The target is regulator of ribonuclease activity B, or possibly one domain of it. The binding site spans a helix and the neighbouring strands, mixing acidic and hydrophobic side chains. The binder is a nanobody, numbered sequentially rather than by an antibody scheme. Every structure and binding outcome here is computed, not measured.

Target: MKDQILLAQQDTQTIIEELLDDGSDPHALYLIEHHISSENFDNLEKVAVEAYKLGYEATDPDEDVDDAGNVVIGFDIVSEVPLDAELINAQIAQIITLTEQFGVNYDGWGTYYEDGSDELYDENQETETIH

Starting nanobody: QVQLVESGGGLVQAGGSLRLSCAASGLTFRNRIMGWFRQAPGKEREFVAAITSDGSTNYADSVKGRFTISRDNSKNTQYLQMNSLKPEDTAVYYCAADPRVGGSSFFRFDYWGQGTQVTVSS

Modelled complex:
Amino acid sequence: MKDQILLAQQDTQTIIEELLDDGSDPHALYLIEHHISSENFDNLEKVAVEAYKLGYEATDPDEDVDDAGNVVIGFDIVSEVPLDAELINAQIAQIITLTEQFGVNYDGWGTYYEDGSDELYDENQETETIH
Amino acid sequence: QVQLVESGGGLVQAGGSLRLSCAASGLTFRNRIMGWFRQAPGKEREFVAAITSDGSTNYADSVKGRFTISRDNSKNTQYLQMNSLKPEDTAVYYCAADPRVGGSSFFRFDYWGQGTQVTVSS
Repeated sequence: MKDQILLAQQDTQTIIEELLDDGSDPHALYLIEHHISSENFDNLEKVAVEAYKLGYEATDPDEDVDDAGNVVIGFDIVSEVPLDAELINAQIAQIITLTEQFGVNYDGWGTYYEDGSDELYDENQETETIH
Repeated sequence: QVQLVESGGGLVQAGGSLRLSCAASGLTFRNRIMGWFRQAPGKEREFVAAITSDGSTNYADSVKGRFTISRDNSKNTQYLQMNSLKPEDTAVYYCAADPRVGGSSFFRFDYWGQGTQVTVSS
């Protein structure tokens, strides 16, 4: 667990610098998406409940089938925050702690380039996902 | 404006090789997950290969050992080397990208190219 948190945190500052080098707005709020997954939906729900208490939201679950034919369910634990490495790293530690407590996978985090456009996530958007 | 453009498709005999390229504009590949999908006539689009920001690769079972995905960040281009081609590999091949920046093992391909036709004759 402790090693997993440190590994997940090690690249945050570099990712932020690369976003800014690509012209992303340093003063925008960023939708930070932490992806969690499990074959056991009940355990995912327990993480979502605890994350809600901490001020996060959760996206609708997706289903997929892994290479072994197992159904894998996942969703994002999300927040809108300033682009701040300490804040994001605190979220990483907090979410990984919950995923370890309830025995689900932490699949990492991502965010979106922000250049002043109003393009938001569209629920009708078709997406291909791979675990 | 993001644009992904595939090239390198064509007609090849079974057992032959092709290399597909995908060049991007409006999107830098360096920190993103890129991939290839294919769609044969009358079939659903299927995953072929992906490469992560750190260079790790994933392949569909049907292409493992025959196809190699790679990336050249200096040219903002990814490649799919296809060896030992079979008639079953005949499809339109699509370049795809995950628009997110980050270190996720969960791939979400929202950006797509127009496709390039690959036809493998027996």

## Position 106

Q: The binder's Phe106, in CDR3, rests against target His35, Thr129 and His131. Does F106S damage binding?

A: It does; predicted binding suffers, and the starting design stays. No reliable pose emerges. Small, polar serine probably cannot replace the ring's nonpolar surface.

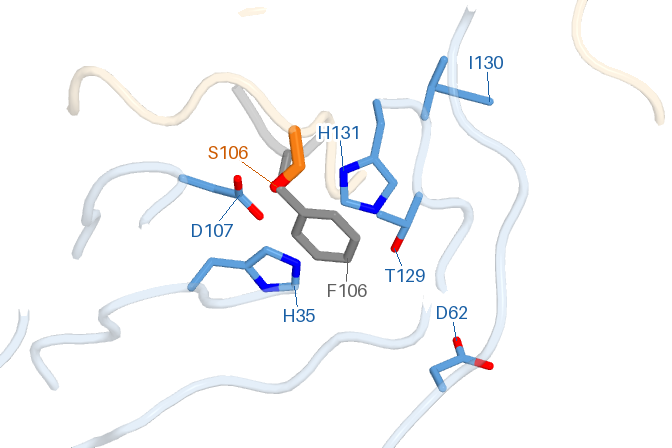
F106S near target His35, Thr129 and His131, with the old side chain gray, the new one orange and target residues blue. The close-ups each come from a single predicted structure, whose polar contacts are dashed; the discussion ignores those that don't recur across predictions.

## Position 102

Q: Gly102 in CDR3 only grazes target Ile15, Trp109 and Gly110. Would G102F hurt how the binder sticks?

A: Yes, it is predicted to hurt, and is set aside. The pose is uncertain, but the loop may lack room for a ring or need glycine's flexibility.

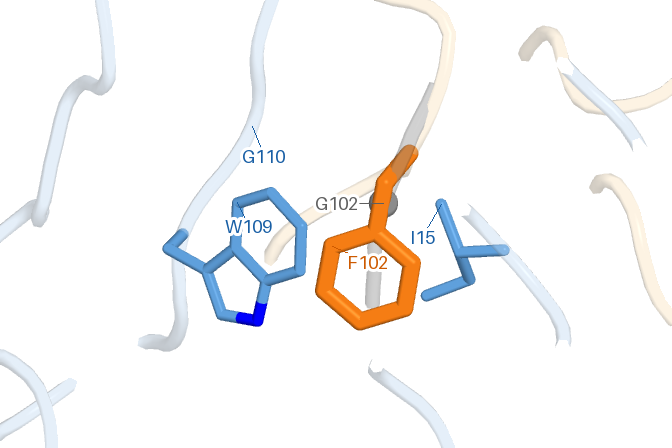
G102F beside target Ile15, Trp109 and Gly110.

## Position 58

Q: Asn58 in CDR2 makes no lasting target contact. Would dropping N58E mean missing a better binder?

A: Yes, keep it; predicted binding improves, and this becomes the working design. Glu58 also stays clear of the target, while the binder's Tyr111 now meets target Tyr121. The contacts do not explain how the substitution helps.

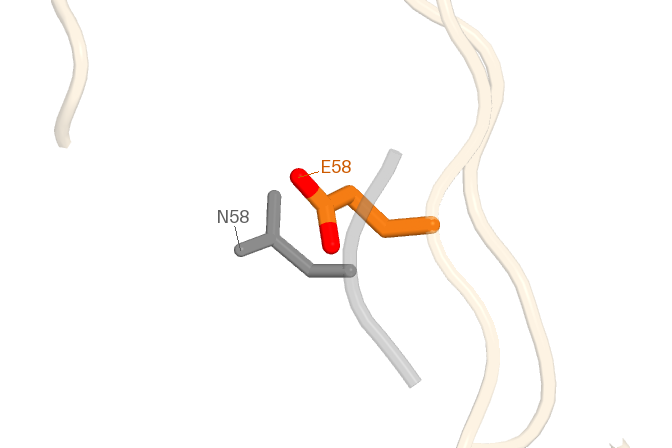
N58E, with no target residue near enough to draw.

## Position 111

Q: The binder's Tyr111, in CDR3, lies against target Tyr121. If only improvements are worth pursuing, does Y111S qualify?

A: It doesn't; predicted binding goes down, with no dependable pose. Losing the ring may remove aromatic packing or support for the loop.

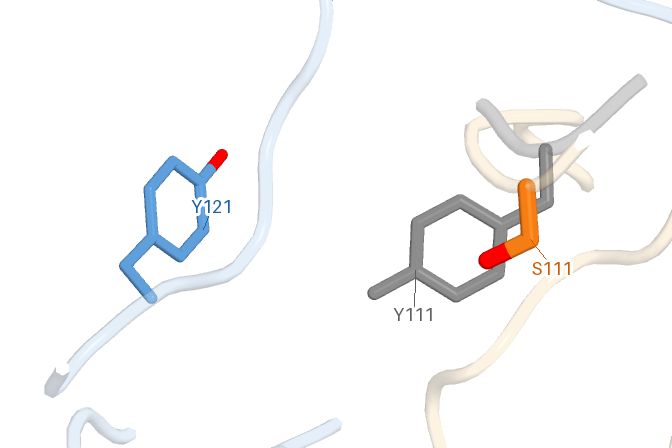
Y111S beside target Tyr121.

## Positions 105 and 106

Q: In CDR3, Ser105 hydrogen-bonds to the backbone of target Asp107, and Phe106 touches target His35 and His131. Is S105F/F106Q damaging?

A: It is; predicted binding suffers badly, and the pair is discarded. The complex cannot be modelled confidently. Losing serine's hydroxyl and making position 106 polar could each contribute.

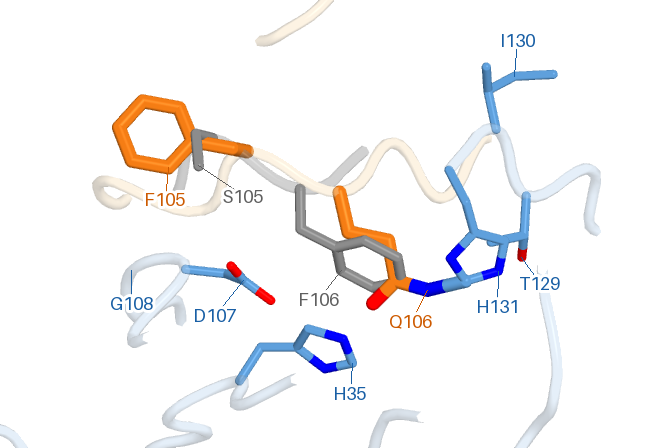
S105F/F106Q near target His35, Asp107 and His131.

## Position 103

Q: Gly103 in CDR3 forms a backbone hydrogen bond with target Trp109. Would G103R weaken the binder's hold?

A: No, it should help a great deal, and it joins the working design. Arg103 keeps the backbone bond while packing against target Asp11 and forming a salt bridge with it. The long, positive side chain probably works by linking the strand-bound loop to the acidic helix.

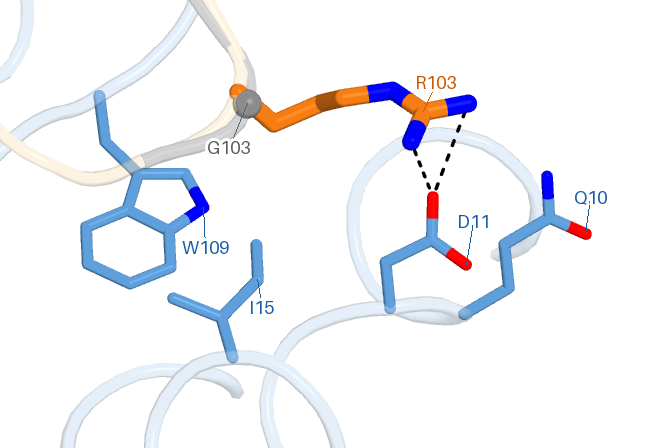
G103R among target Gln10, Asp11, Ile15 and Trp109.

## Positions 30 and 109

Q: Arg30 in CDR1 touches target Glu18 and pairs with Asp22, while the binder's Phe109 in CDR3 bonds backbone to backbone with target Glu128. Would skipping R30Y/F109R sacrifice a better binder?

A: No, skip it; predicted binding declines sharply. Tyr30 still touches Glu18 but loses the salt bridge. In a shifted pose, Arg109 merely brushes target Asp62 and Asp64, and the framework leaves Glu128. Either substitution could be responsible.

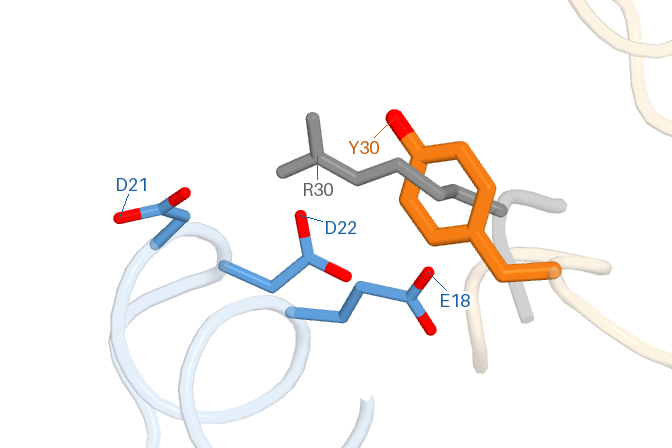
R30Y beside target Glu18, Asp21 and Asp22.

## Positions 33 and 105

Q: Ile33 in CDR1 has no consistent target contact, and Ser105 in CDR3 bonds to the backbone of target Asp107. Does I33A/S105R count as an improvement?

A: It does; predicted binding goes up, and both enter the working design. Ala33 has no steady contact either, and Arg105 keeps just the backbone-to-backbone bond. The pose moves, releasing the framework from Glu126 and Glu128 in the target's tail. Added positive charge may suit this acidic target, but no new salt bridge appears at 105, and neither substitution can be credited alone.

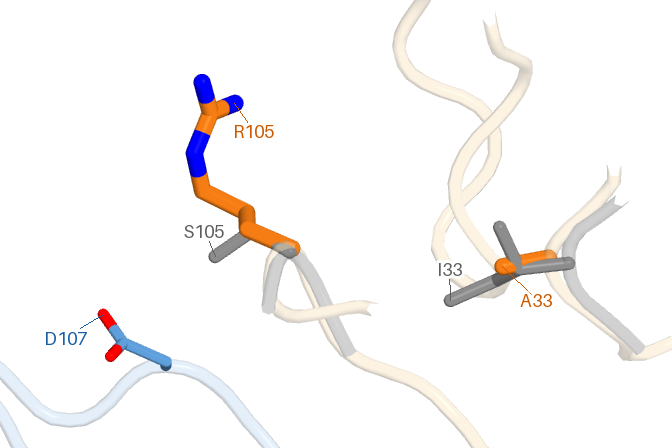
I33A/S105R, with target Asp107 drawn.

## Position 104

Q: Ser104 in CDR3 hydrogen-bonds to the backbone of target Asp107 and sits against Gly108. Does S104V harm binding?

A: It does; predicted binding suffers severely, so serine stays. Val104 packs against target Trp109 instead, the pose shifts, and the binder's Arg100 loses its salt bridge to target Glu33. A small side chain able to hydrogen-bond seems to keep the loop seated.

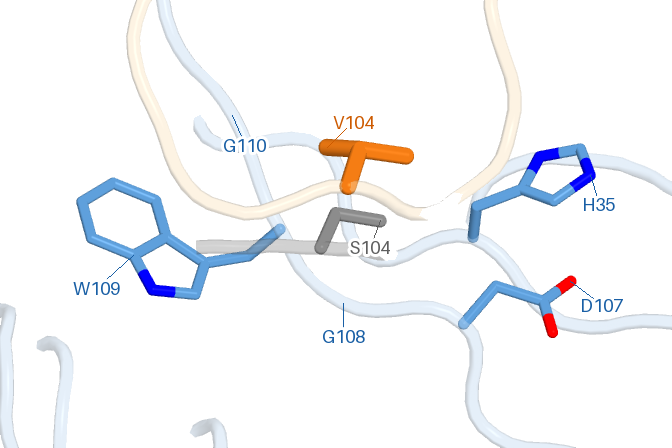
S104V near target Asp107, Gly108 and Trp109.

## Positions 102 and 103

Q: In CDR3, Gly102 skims target Ile15, Trp109 and Gly110, while Arg103 pairs with Asp11 and bonds to the backbones of Leu7 and Trp109. Would G102N/R103F hurt?

A: Yes, it is predicted to hurt considerably, and is rejected. The binder repositions, with Asn102 making little contact. Phe103 keeps the Trp109 bond and packs against Ile15 and Trp109, but abandons Asp11 and Leu7. The lost charge is a plausible cause, though replacing glycine may also matter.

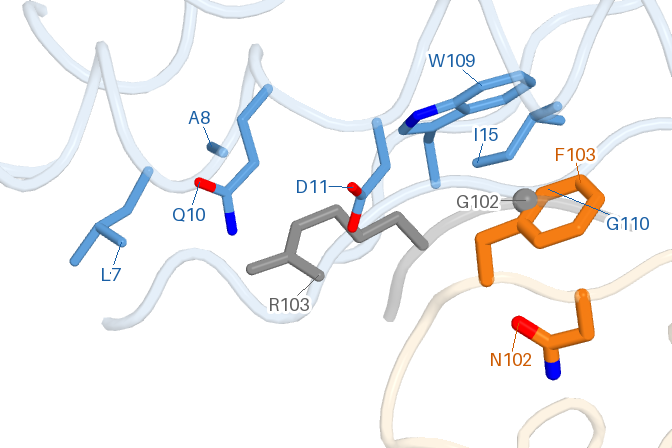
G102N/R103F near target Leu7, Asp11, Ile15 and Trp109.

## Position 106 again

Q: The binder's Phe106 now rests on target His35 alone. Would leaving out F106Y mean missing a better binder?

A: No, it should bind about the same, so phenylalanine stays. Tyr106 also rests on His35, and the binder's Arg108 gains a salt bridge to target Glu33. Keeping the ring apparently preserves the packing, while the hydroxyl adds little.

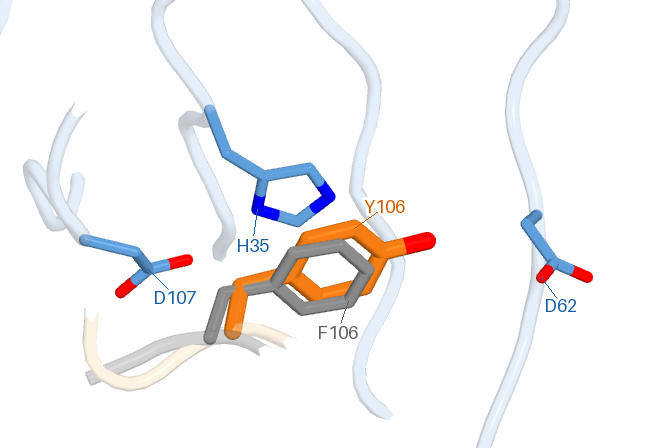
F106Y near target His35, Asp62 and Asp107.

## Position 101

Q: Val101 in CDR3 packs against target Leu19 and shares a backbone hydrogen bond with target Thr111. Does V101D make the cut as an improvement?

A: It doesn't; predicted binding falls. Asp101 retains both contacts, but the pose moves and the binder's Arg103 loses target Leu7. Placing a charged carboxylate against leucine is probably costly, especially on an acidic target.

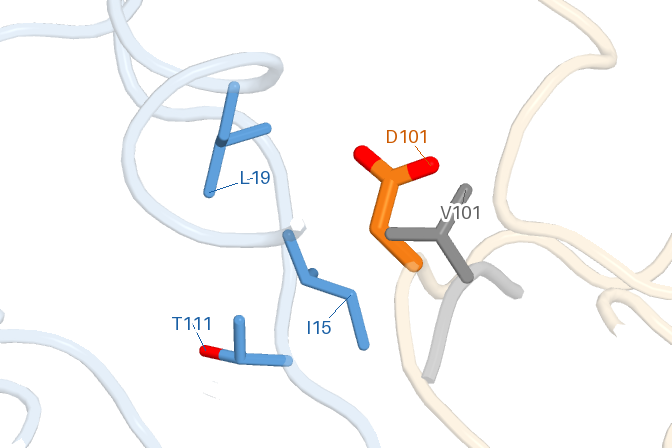
V101D beside target Ile15, Leu19 and Thr111.

## Position 103 again

Q: The binder's Arg103 engages target Leu7, Asp11 and Trp109. Does R103Q damage binding?

A: It does; predicted binding suffers, and arginine stays. In a shifted pose, Gln103 still touches Asp11 and bonds to Trp109, but the salt bridge and Leu7 bond disappear. Neutral glutamine seems to supply some packing without the charge attraction.

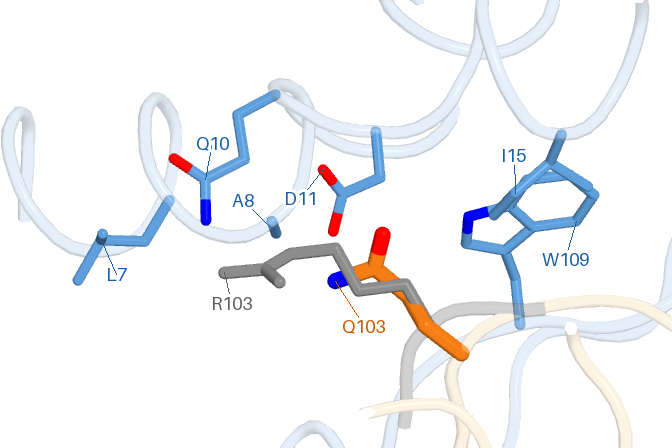
R103Q near target Leu7, Asp11 and Trp109.

## Position 108

Q: Arg108 in CDR3 now only lightly contacts target Glu33, Asp76 and Tyr112. Would R108E hurt binding?

A: Yes, the predicted loss is large, and the candidate is dropped. Glu108 hydrogen-bonds to target Tyr112 and touches Thr127, but the pose changes, and the binder's Arg100 and Arg103 both lose contacts. Repulsion from Glu33 and Asp76 is the likely reason, since charge acts even without close packing.

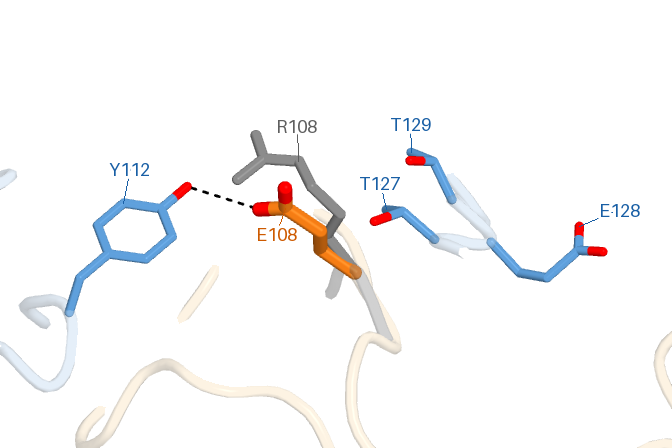
R108E near target Tyr112, Thr127 and Glu128, with the old binder overlaid on the new pose.

## Position 103 once more

Q: The binder's Arg103 contacts target Asp11 and the backbones of Leu7 and Trp109. Would passing over R103G forfeit a better binder?

A: No, pass it over; predicted binding declines steeply. Gly103 keeps only the Trp109 bond, and the framework swings back to the target's tail. Glycine costs more than glutamine, suggesting that both arginine's reach and its charge matter.

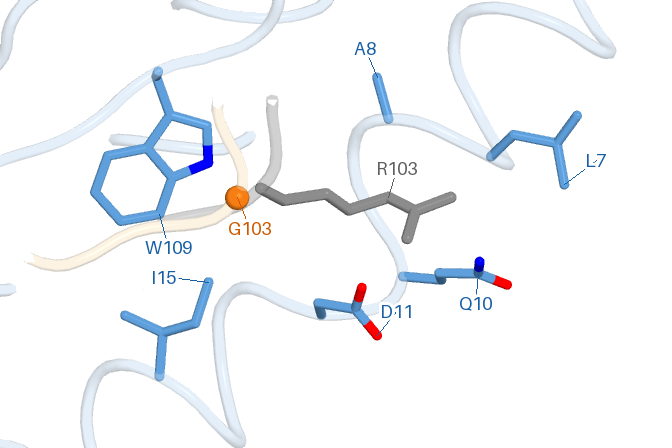
R103G near target Leu7, Asp11 and Trp109.

## Positions 31 and 104

Q: Asn31 in CDR1 touches target Ile15 and hydrogen-bonds to Glu18, while Ser104 in CDR3 engages target Asp107 and Gly108. Does N31I/S104F qualify as a gain?

A: It doesn't; predicted binding drops markedly. Ile31 holds no steady contact, and the binder's Thr28 and Arg30 lose bonds to the helix as the pose shifts. Phe104 spreads over target His35, Gly108, Trp109 and Gly110 but gives up the Asp107 bond. This echoes valine at 104, though the substitution at 31 may share the blame.

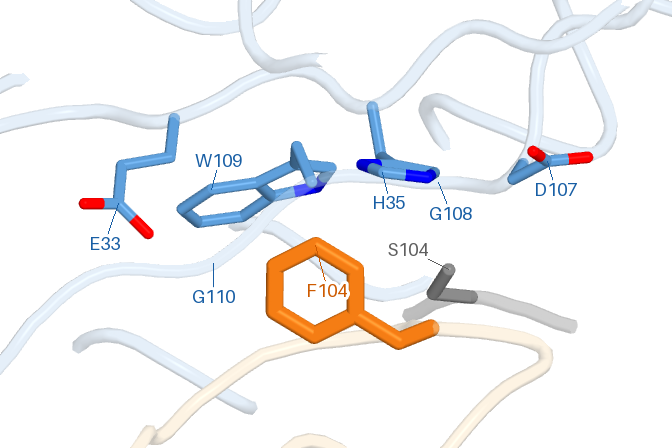
S104F near target His35, Asp107, Gly108 and Trp109.

## Position 106 once more

Q: The binder's Phe106 leans on target His35. Does F106V damage binding?

A: It doesn't; predicted binding is stable, and the working design is unchanged. Val106 touches target His35 and Asp107. The binder's Arg108 gains a salt bridge to target Glu33, while Arg103 loses target Leu7. Nonpolar surface seems to matter more than a ring, although serine and glutamine were tried in earlier designs.

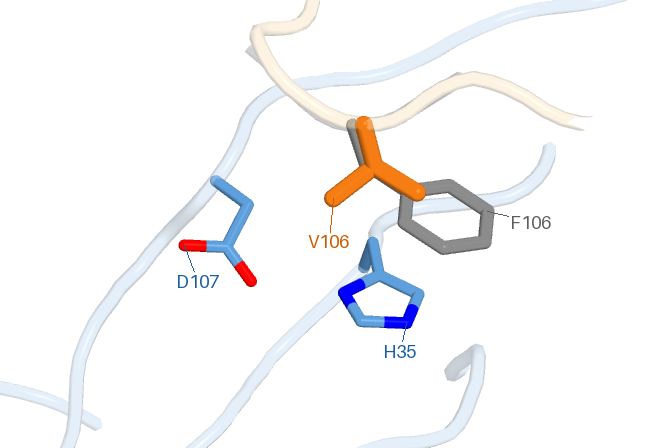
F106V beside target His35 and Asp107.

## What the target wants

The best design carries I33A/N58E/G103R/S105R and is predicted to bind far better than the start, with a confidently modelled interface.

Final nanobody: QVQLVESGGGLVQAGGSLRLSCAASGLTFRNRAMGWFRQAPGKEREFVAAITSDGSTEYADSVKGRFTISRDNSKNTQYLQMNSLKPEDTAVYYCAADPRVGRSRFFRFDYWGQGTQVTVSS

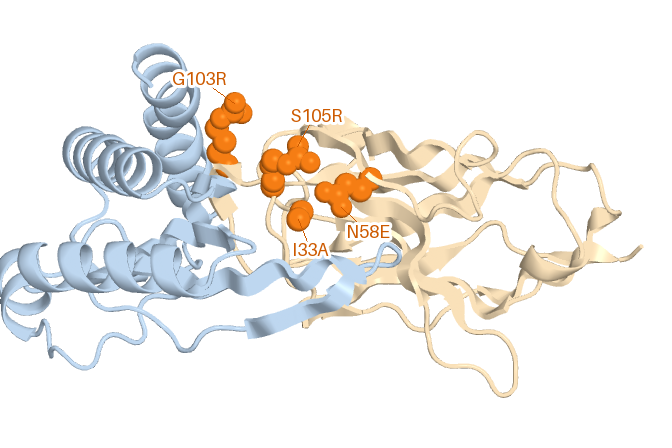
The final complex, with the target pale blue, the binder pale orange and substituted side chains as orange spheres.

The predictions favor a CDR3 whose backbone pairs with target Asp107, Trp109 and Thr111 through binder positions 105, 103 and 101. The clearest side-chain preference is arginine at 103, reaching target Asp11. The binder's Arg100 pairs with target Glu33, and keeping Arg108 near that acidic patch is favored.

Elsewhere on the binder, the models prefer hydrophobic valine at 101 against target Leu19, glycine at 102, small, polar serine at 104, and tyrosine over serine at 111. Phenylalanine, tyrosine or valine serves at 106 against target His35. In CDR1, Thr28, Arg30 and Asn31 supply polar contacts to target Glu18 and Asp22, though none is tested alone. Ala33, Glu58 and Arg105 come from improved candidates, but their roles remain unexplained.

The predictions disfavor acidic residues at binder positions 101 and 108, bulk at 102, hydrophobic replacements at 104, serine at 106 and loss of the charge at 103. Framework contact with the target's tail is no sign of progress, since several candidates regain it and are still predicted to bind less well.